# Editing a minibinder against a bacterial ferritin/DPS protein

A tryptophan stands at one end of a largely helical site on the target, a bacterial ferritin/DPS domain-containing protein.

Target sequence: MENDGNFSDISKHQCLRDDNRESISPEQMLAELRADNRELTRCLRLTHVACEKHNDVATASSIENWIDETERRTWFLSETVRDL

Starting minibinder sequence: MSKSEIVRVFREMLETLEELVRIKGEKGAPEIEYYLKLFKEAIDRLDSDDSDETIAKAAMKIYRKLLRVLLQ

The two are predicted to dock like this:
């Protein structure tokens, strides 16, 4: 009637969008977890470079396994997000 | 969409974080030990009461804090 469109703009229909849609979106949570897991992989890769420079073969080997695990986790999280 | 798989992901991430803390020489650092304890507690609650999304959200915030401390 009288400018409900303007009211709609400012509120974004808070009762329909953020407030009622649950700010805990599963896909947002998993996407952030995936991003955080990728950052862990980066840290592991940097640490791996340092281990190779110092010929720390045992630690480097362990880091390689953890990198593989984190990359598999990133893949799993990507599939889970797509499933949502 | 598997709740138990989410818990497994968190537990695997905890194990990797613990190893990373050890490798980086941060074992025993008070802030890191505090957040590791909170992360483990949050995962345990999620495992026992896995219908509570607020626990999962808390676990992720704790993880994110830990990761940022370790990446600095």
């Amino acid at each position: 009637m009288e400018n409900d469109g303007n009211f709609s703009d400012i509120s974004k229909h808070q009762c329909l969008r953020d407030d009622n849609r649950e700010s805990i979106s599963p896909e947002q949570m998993l996407a952030e977890l995936r991003a955080d897991n990728r950052e862990l992989t980066r840290c592991l890769r940097l640490t791996h470079v340092a281990c190779e420079k110092h010929n720390d073969v045992a630690t480097a080997s362990s880091i390689e396994n953890w990198i593989d695990e984190t990359e598999r986790r990133t893949w799993f999280l990507s599939e889970t997000v797509r499933d949502l | 969409m598997s709740k138990s798989e989410i818990v497994r992901v968190f537990r695997e991430m905890l194990e990797t974080l613990e190893e990373l803390v050890r490798i980086k020489g941060e074992k025993g650092a008070p802030e890191i030990e505090y957040y590791l304890k909170l992360f483990k507690e949050a995962i345990d609650r999620l495992d026992s009461d896995d219908s509570d999304e607020t626990i999962a959200k808390a676990a992720m915030k704790i993880y994110r804090k830990l990761l940022r401390v370790l990446l600095q």

The 72-residue binder met the target through helices 1 and 3, with helix 1 reaching that tryptophan, W66. All structures here were predicted, and all outcomes were computed from their interfaces rather than measured. Each mutant was made from, and compared with, the best design so far, called the reference.

## Mutant 1

The edit was R to K at position 68, in helix 3, where arginine had no lasting target contact. Predicted binding was essentially unchanged, and the reference stayed. Lysine also found no partner, suggesting that this conservative swap lay outside the working interface.

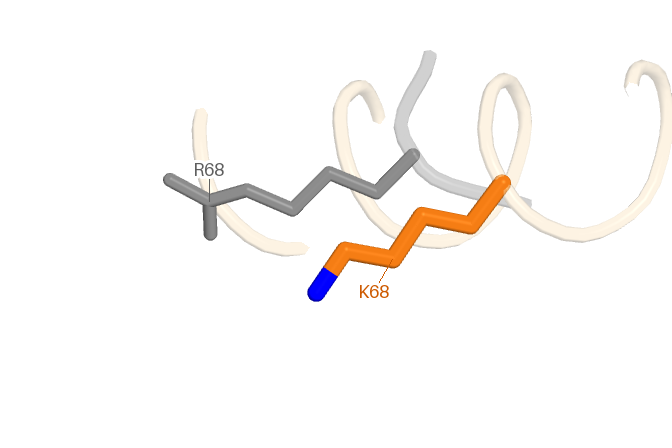
R to K at position 68, old side chain gray and new orange, with no target residue (otherwise blue) near enough to draw. These views use one predicted model apiece and draw its polar contacts as dashes; the text goes by what most predictions agree on, which may be fewer bonds.

## Mutant 2

E to G at position 12, in helix 1, came with E to L at position 53, in helix 3. Binder E12 had formed a salt bridge with target R73, while E53 grazed target I24 and M29. The mutant was predicted to bind more tightly and became the reference. G12 only brushed target R73, but L53 settled against target I24, P26 and M29, and binder I6 gained contact with M29. Leucine plausibly suited this nonpolar patch better than a charge, although neither edit was tested alone.

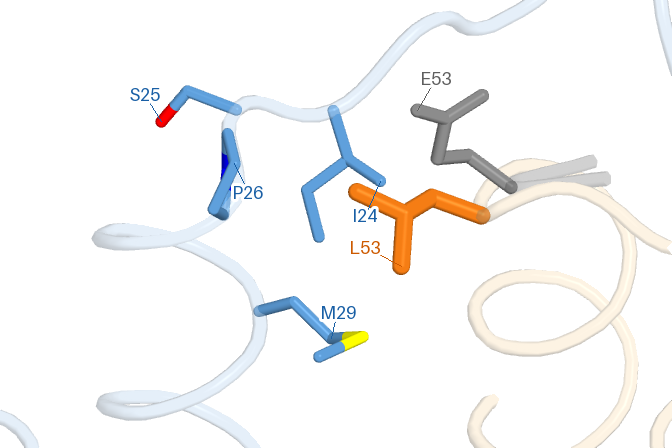
E to L at position 53 beside target I24, S25, P26 and M29, with the old binder overlaid on the new pose.

## Mutant 3

E to I at position 5 replaced a helix 1 glutamate lying against target F76. The result was a predicted gain, and the edit was carried forward. I5 kept that contact, while binder I6 and V9 picked up target L33. A nonpolar side chain was probably a better neighbor for the aromatic ring.

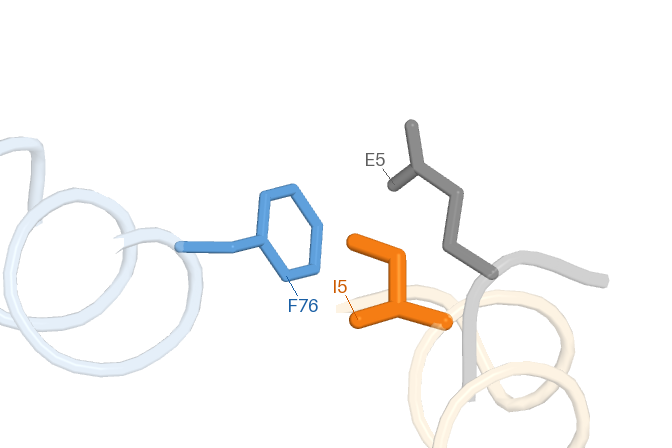
E to I at position 5 beside target F76.

## Mutant 4

G to Y at position 12 put a ring where glycine had skimmed target R73. This was a large predicted loss, so glycine stayed. The model could not place the binder reliably, perhaps because tyrosine crowded that arginine.

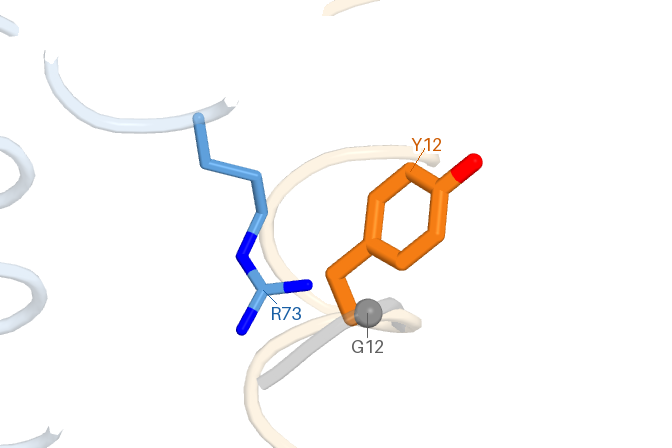
G to Y at position 12 near target R73, overlaid on the reference pose.

## Mutant 5

T to W at position 16 replaced a helix 1 threonine that touched target L40 and L44 and hydrogen-bonded to target R73. By the model, the mutant was far less likely to bind, and it was dropped. No dependable arrangement emerged. Tryptophan lacks threonine's hydroxyl and was probably too large for this central position.

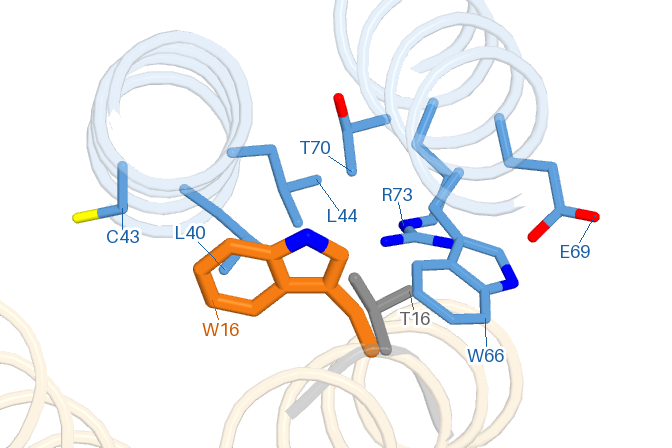
T to W at position 16 among target L40, L44, W66 and R73, overlaid on the reference pose.

## Mutant 6

M to E at position 13 accompanied E to L at position 19, both in helix 1. M13 had rested on target L33 and N37, and E19 on target W66. The pair was predicted to be severely damaging and was discarded. The binder's placement became uncertain. Burying a charge beside target L33 was a plausible cause, but the edits could not be separated.

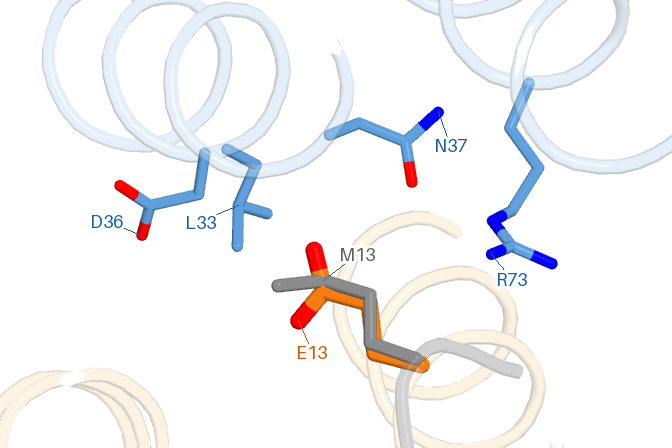
M to E at position 13 with target L33, D36, N37 and R73.

## Mutant 7

I to A at position 6 and I to P at position 23 altered opposite ends of helix 1. I6 had contacted target M29 and L33, and I23 target T59, I63 and W66. Much weaker binding was predicted, and the reference stood. The binder shifted, A6 retained only target M29, and P23 held no stable contact. Both edits removed nonpolar packing, and proline may also have distorted the helix.

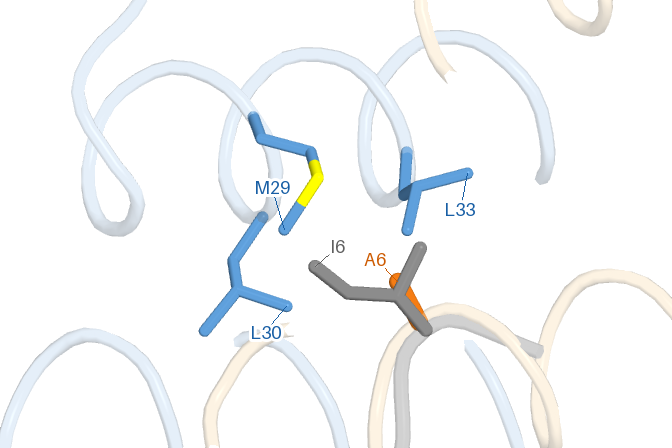
I to A at position 6 with target M29, L30 and L33.

## Mutant 8

Helix 3 received K to R at position 57 and R to L at position 64. K57 had lightly touched target R21, E22 and M29, while R64 formed salt bridges with target E32 and D36. A large predicted loss followed, and neither edit was kept. The model settled on no clear binding arrangement. Leucine cannot form those salt bridges, making it the likelier, though unproven, cause.

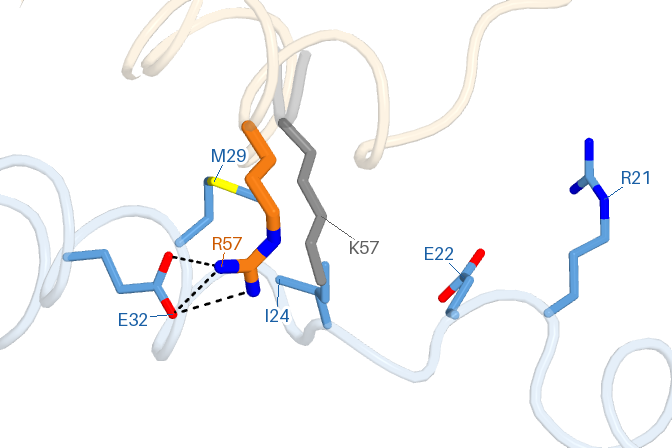
K to R at position 57 near target R21, E22, I24, M29 and E32.

## Mutant 9

K to E at position 24, in helix 1, was paired with T to V at position 54, in helix 3. The old residues had grazed target T47 and S23, respectively. The mutant was predicted to bind more weakly and was set aside. E24 still brushed target T47, and V54 had no persistent partner. These marginal contacts did not explain the loss.

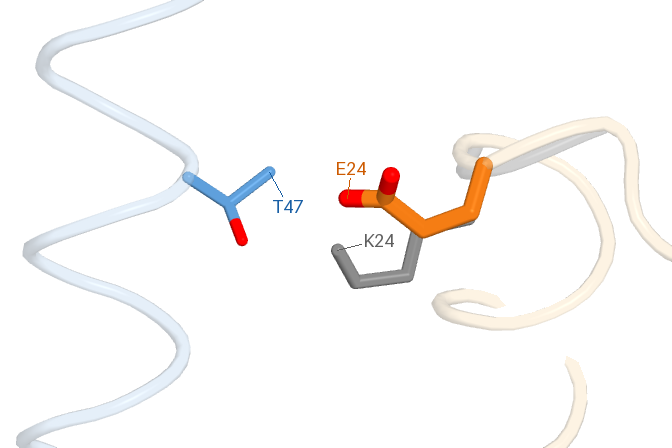
K to E at position 24 beside target T47.

## Mutant 10

I to L at position 5 came with L to K at position 67, in helix 3. I5 had lain against target F76, and L67 against target C43. The combination was predicted to be strongly damaging, leaving the reference in place. L5 preserved its ring contact, whereas K67 left target C43 and merely skimmed target E39. Trading nonpolar packing for a charge may have mattered most, though neither edit was isolated.

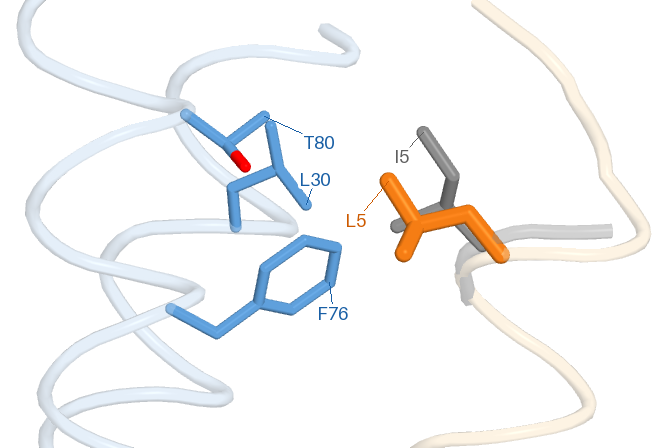
I to L at position 5 with target L30, F76 and T80.

## Mutant 11

E to L at position 19 was combined with Y to V at position 63, in helix 3. E19 had leaned on target W66, and Y63 on target D36. The model judged this mutant much less likely to bind, and it was not retained. L19 still met target W66, but V63 scarcely reached target D36. The binder moved, and its V9 and M13 lost target L33. Shortening the tyrosine may have removed a support, although the leucine could also have contributed.

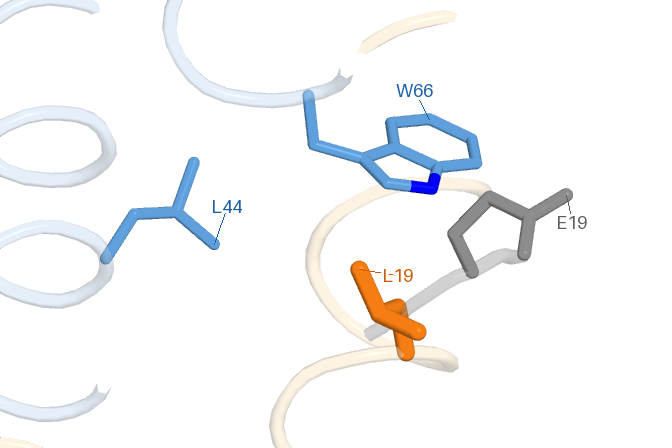
E to L at position 19 with target L44 and W66.

## Mutant 12

The edits were I to E at position 6 and E to I at position 19. I6 had sat against target M29 and L33, and E19 against target W66. Predicted binding was far weaker, so both edits were dropped. No trustworthy placement was found. Glutamate probably fitted poorly against the nonpolar patch, but its share of the loss remained unknown.

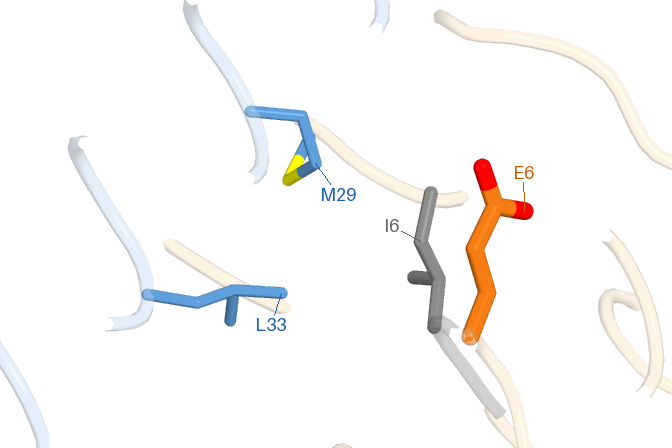
I to E at position 6 near target M29 and L33, overlaid on the reference pose.

## Mutant 13

I to P at position 5 again changed the residue touching target F76. The edit was predicted to be advantageous and entered the reference. P5 stayed on the ring while the binder shifted: its L20 gained target L44, and its L53 gained target M29 as its A56 lost that contact. Proline is often accommodated near a helix's start, where it may have kept a nonpolar contact while allowing better seating.

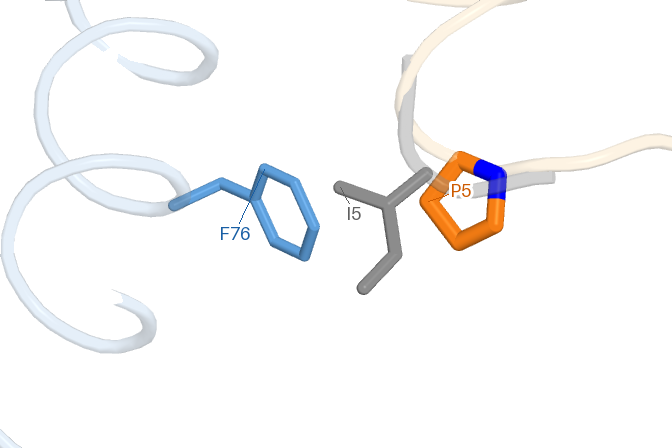
I to P at position 5 beside target F76.

## Mutant 14

F to R at position 10 replaced a helix 1 ring resting on target L33. The predicted loss was large, and phenylalanine stayed. R10 still touched that leucine, and contacts appeared elsewhere, so contacts alone did not explain the outcome. Placing a charge in nonpolar surroundings may have been costly.

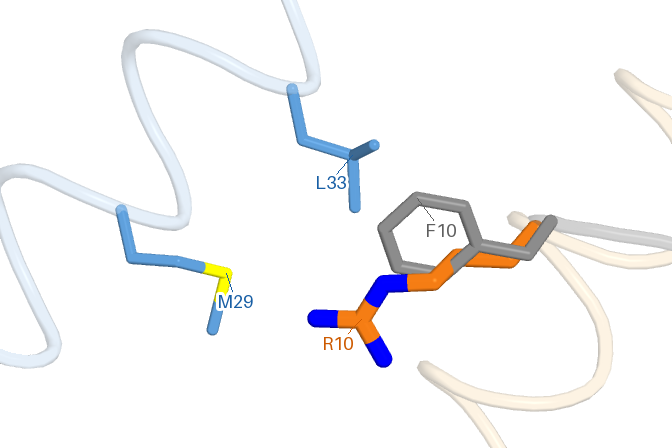
F to R at position 10 with target M29 and L33.

## Mutant 15

L to K at position 38 changed a helix 2 residue with no consistent target contact. It was predicted to be tolerated, with no clear benefit, and was not carried forward. K38 likewise had no regular partner, presumably because helix 2 lay outside the main binding face.

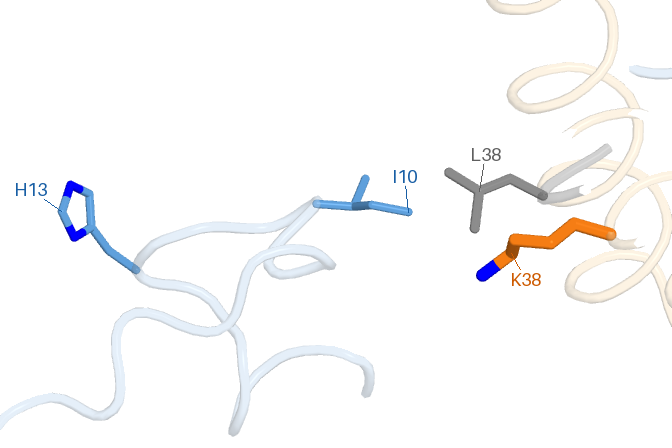
L to K at position 38 with target I10 and H13.

## Mutant 16

E to G at position 19 removed a side chain lying against target W66. Tighter binding was predicted, making this the reference. G19 hardly touched the tryptophan, but binder T16 now reached it. Removing glutamate may have let helix 1 fit more closely against the ring.

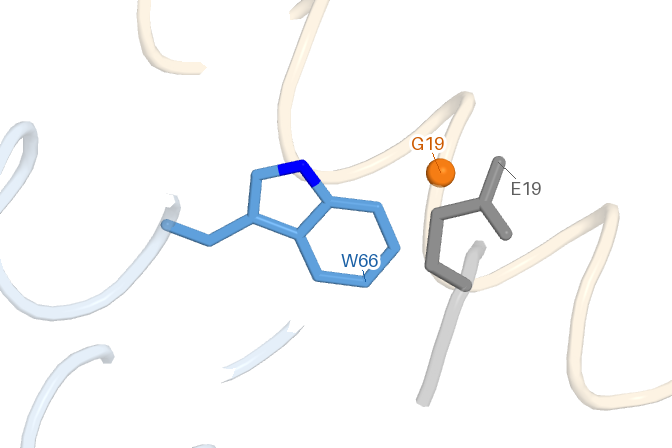
E to G at position 19 beside target W66.

## The final design

Mutant 16 was the best overall, with a confidently modelled interface, and was predicted to bind far more tightly than the start. It carried E to P at position 5, E to G at positions 12 and 19, and E to L at position 53.

Final sequence: MSKSPIVRVFRGMLETLEGLVRIKGEKGAPEIEYYLKLFKEAIDRLDSDDSDLTIAKAAMKIYRKLLRVLLQ

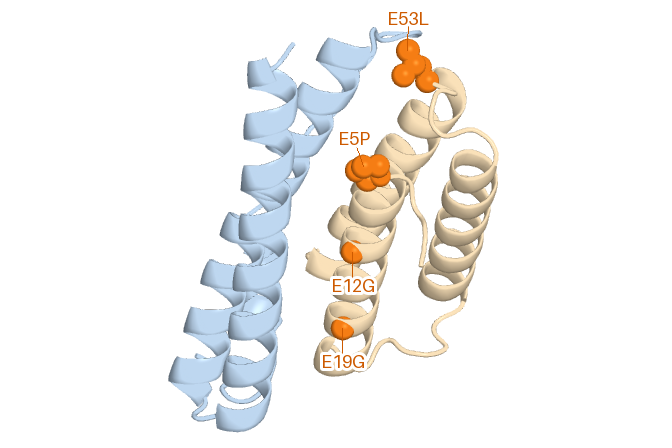
The final complex, target pale blue and binder pale orange, with side chains that differ from the start as orange spheres.

## What this target wants

The predictions favored a mostly nonpolar binding face. On helix 1, binder I6, V9, F10 and M13 gathered around target L33, P5 met target F76, and L20 and I23 extended the packing to target L44, I63 and W66. On helix 3, binder L53 and M60 covered the patch around target M29, and Y63 rested on target D36.

The favored designs also kept a small hydrogen-bonding residue at position 16 for target R73, and arginine at position 64 for target E32 and D36. Glycine was favored at position 19 and, with less direct evidence, at position 12.

The predictions argued against large aromatics at positions 12 and 16 and arginine at position 10. Paired edits also suggested avoiding charges at positions 6, 13 and 67, proline at position 23, and shorter nonpolar replacements for binder Y63 and R64.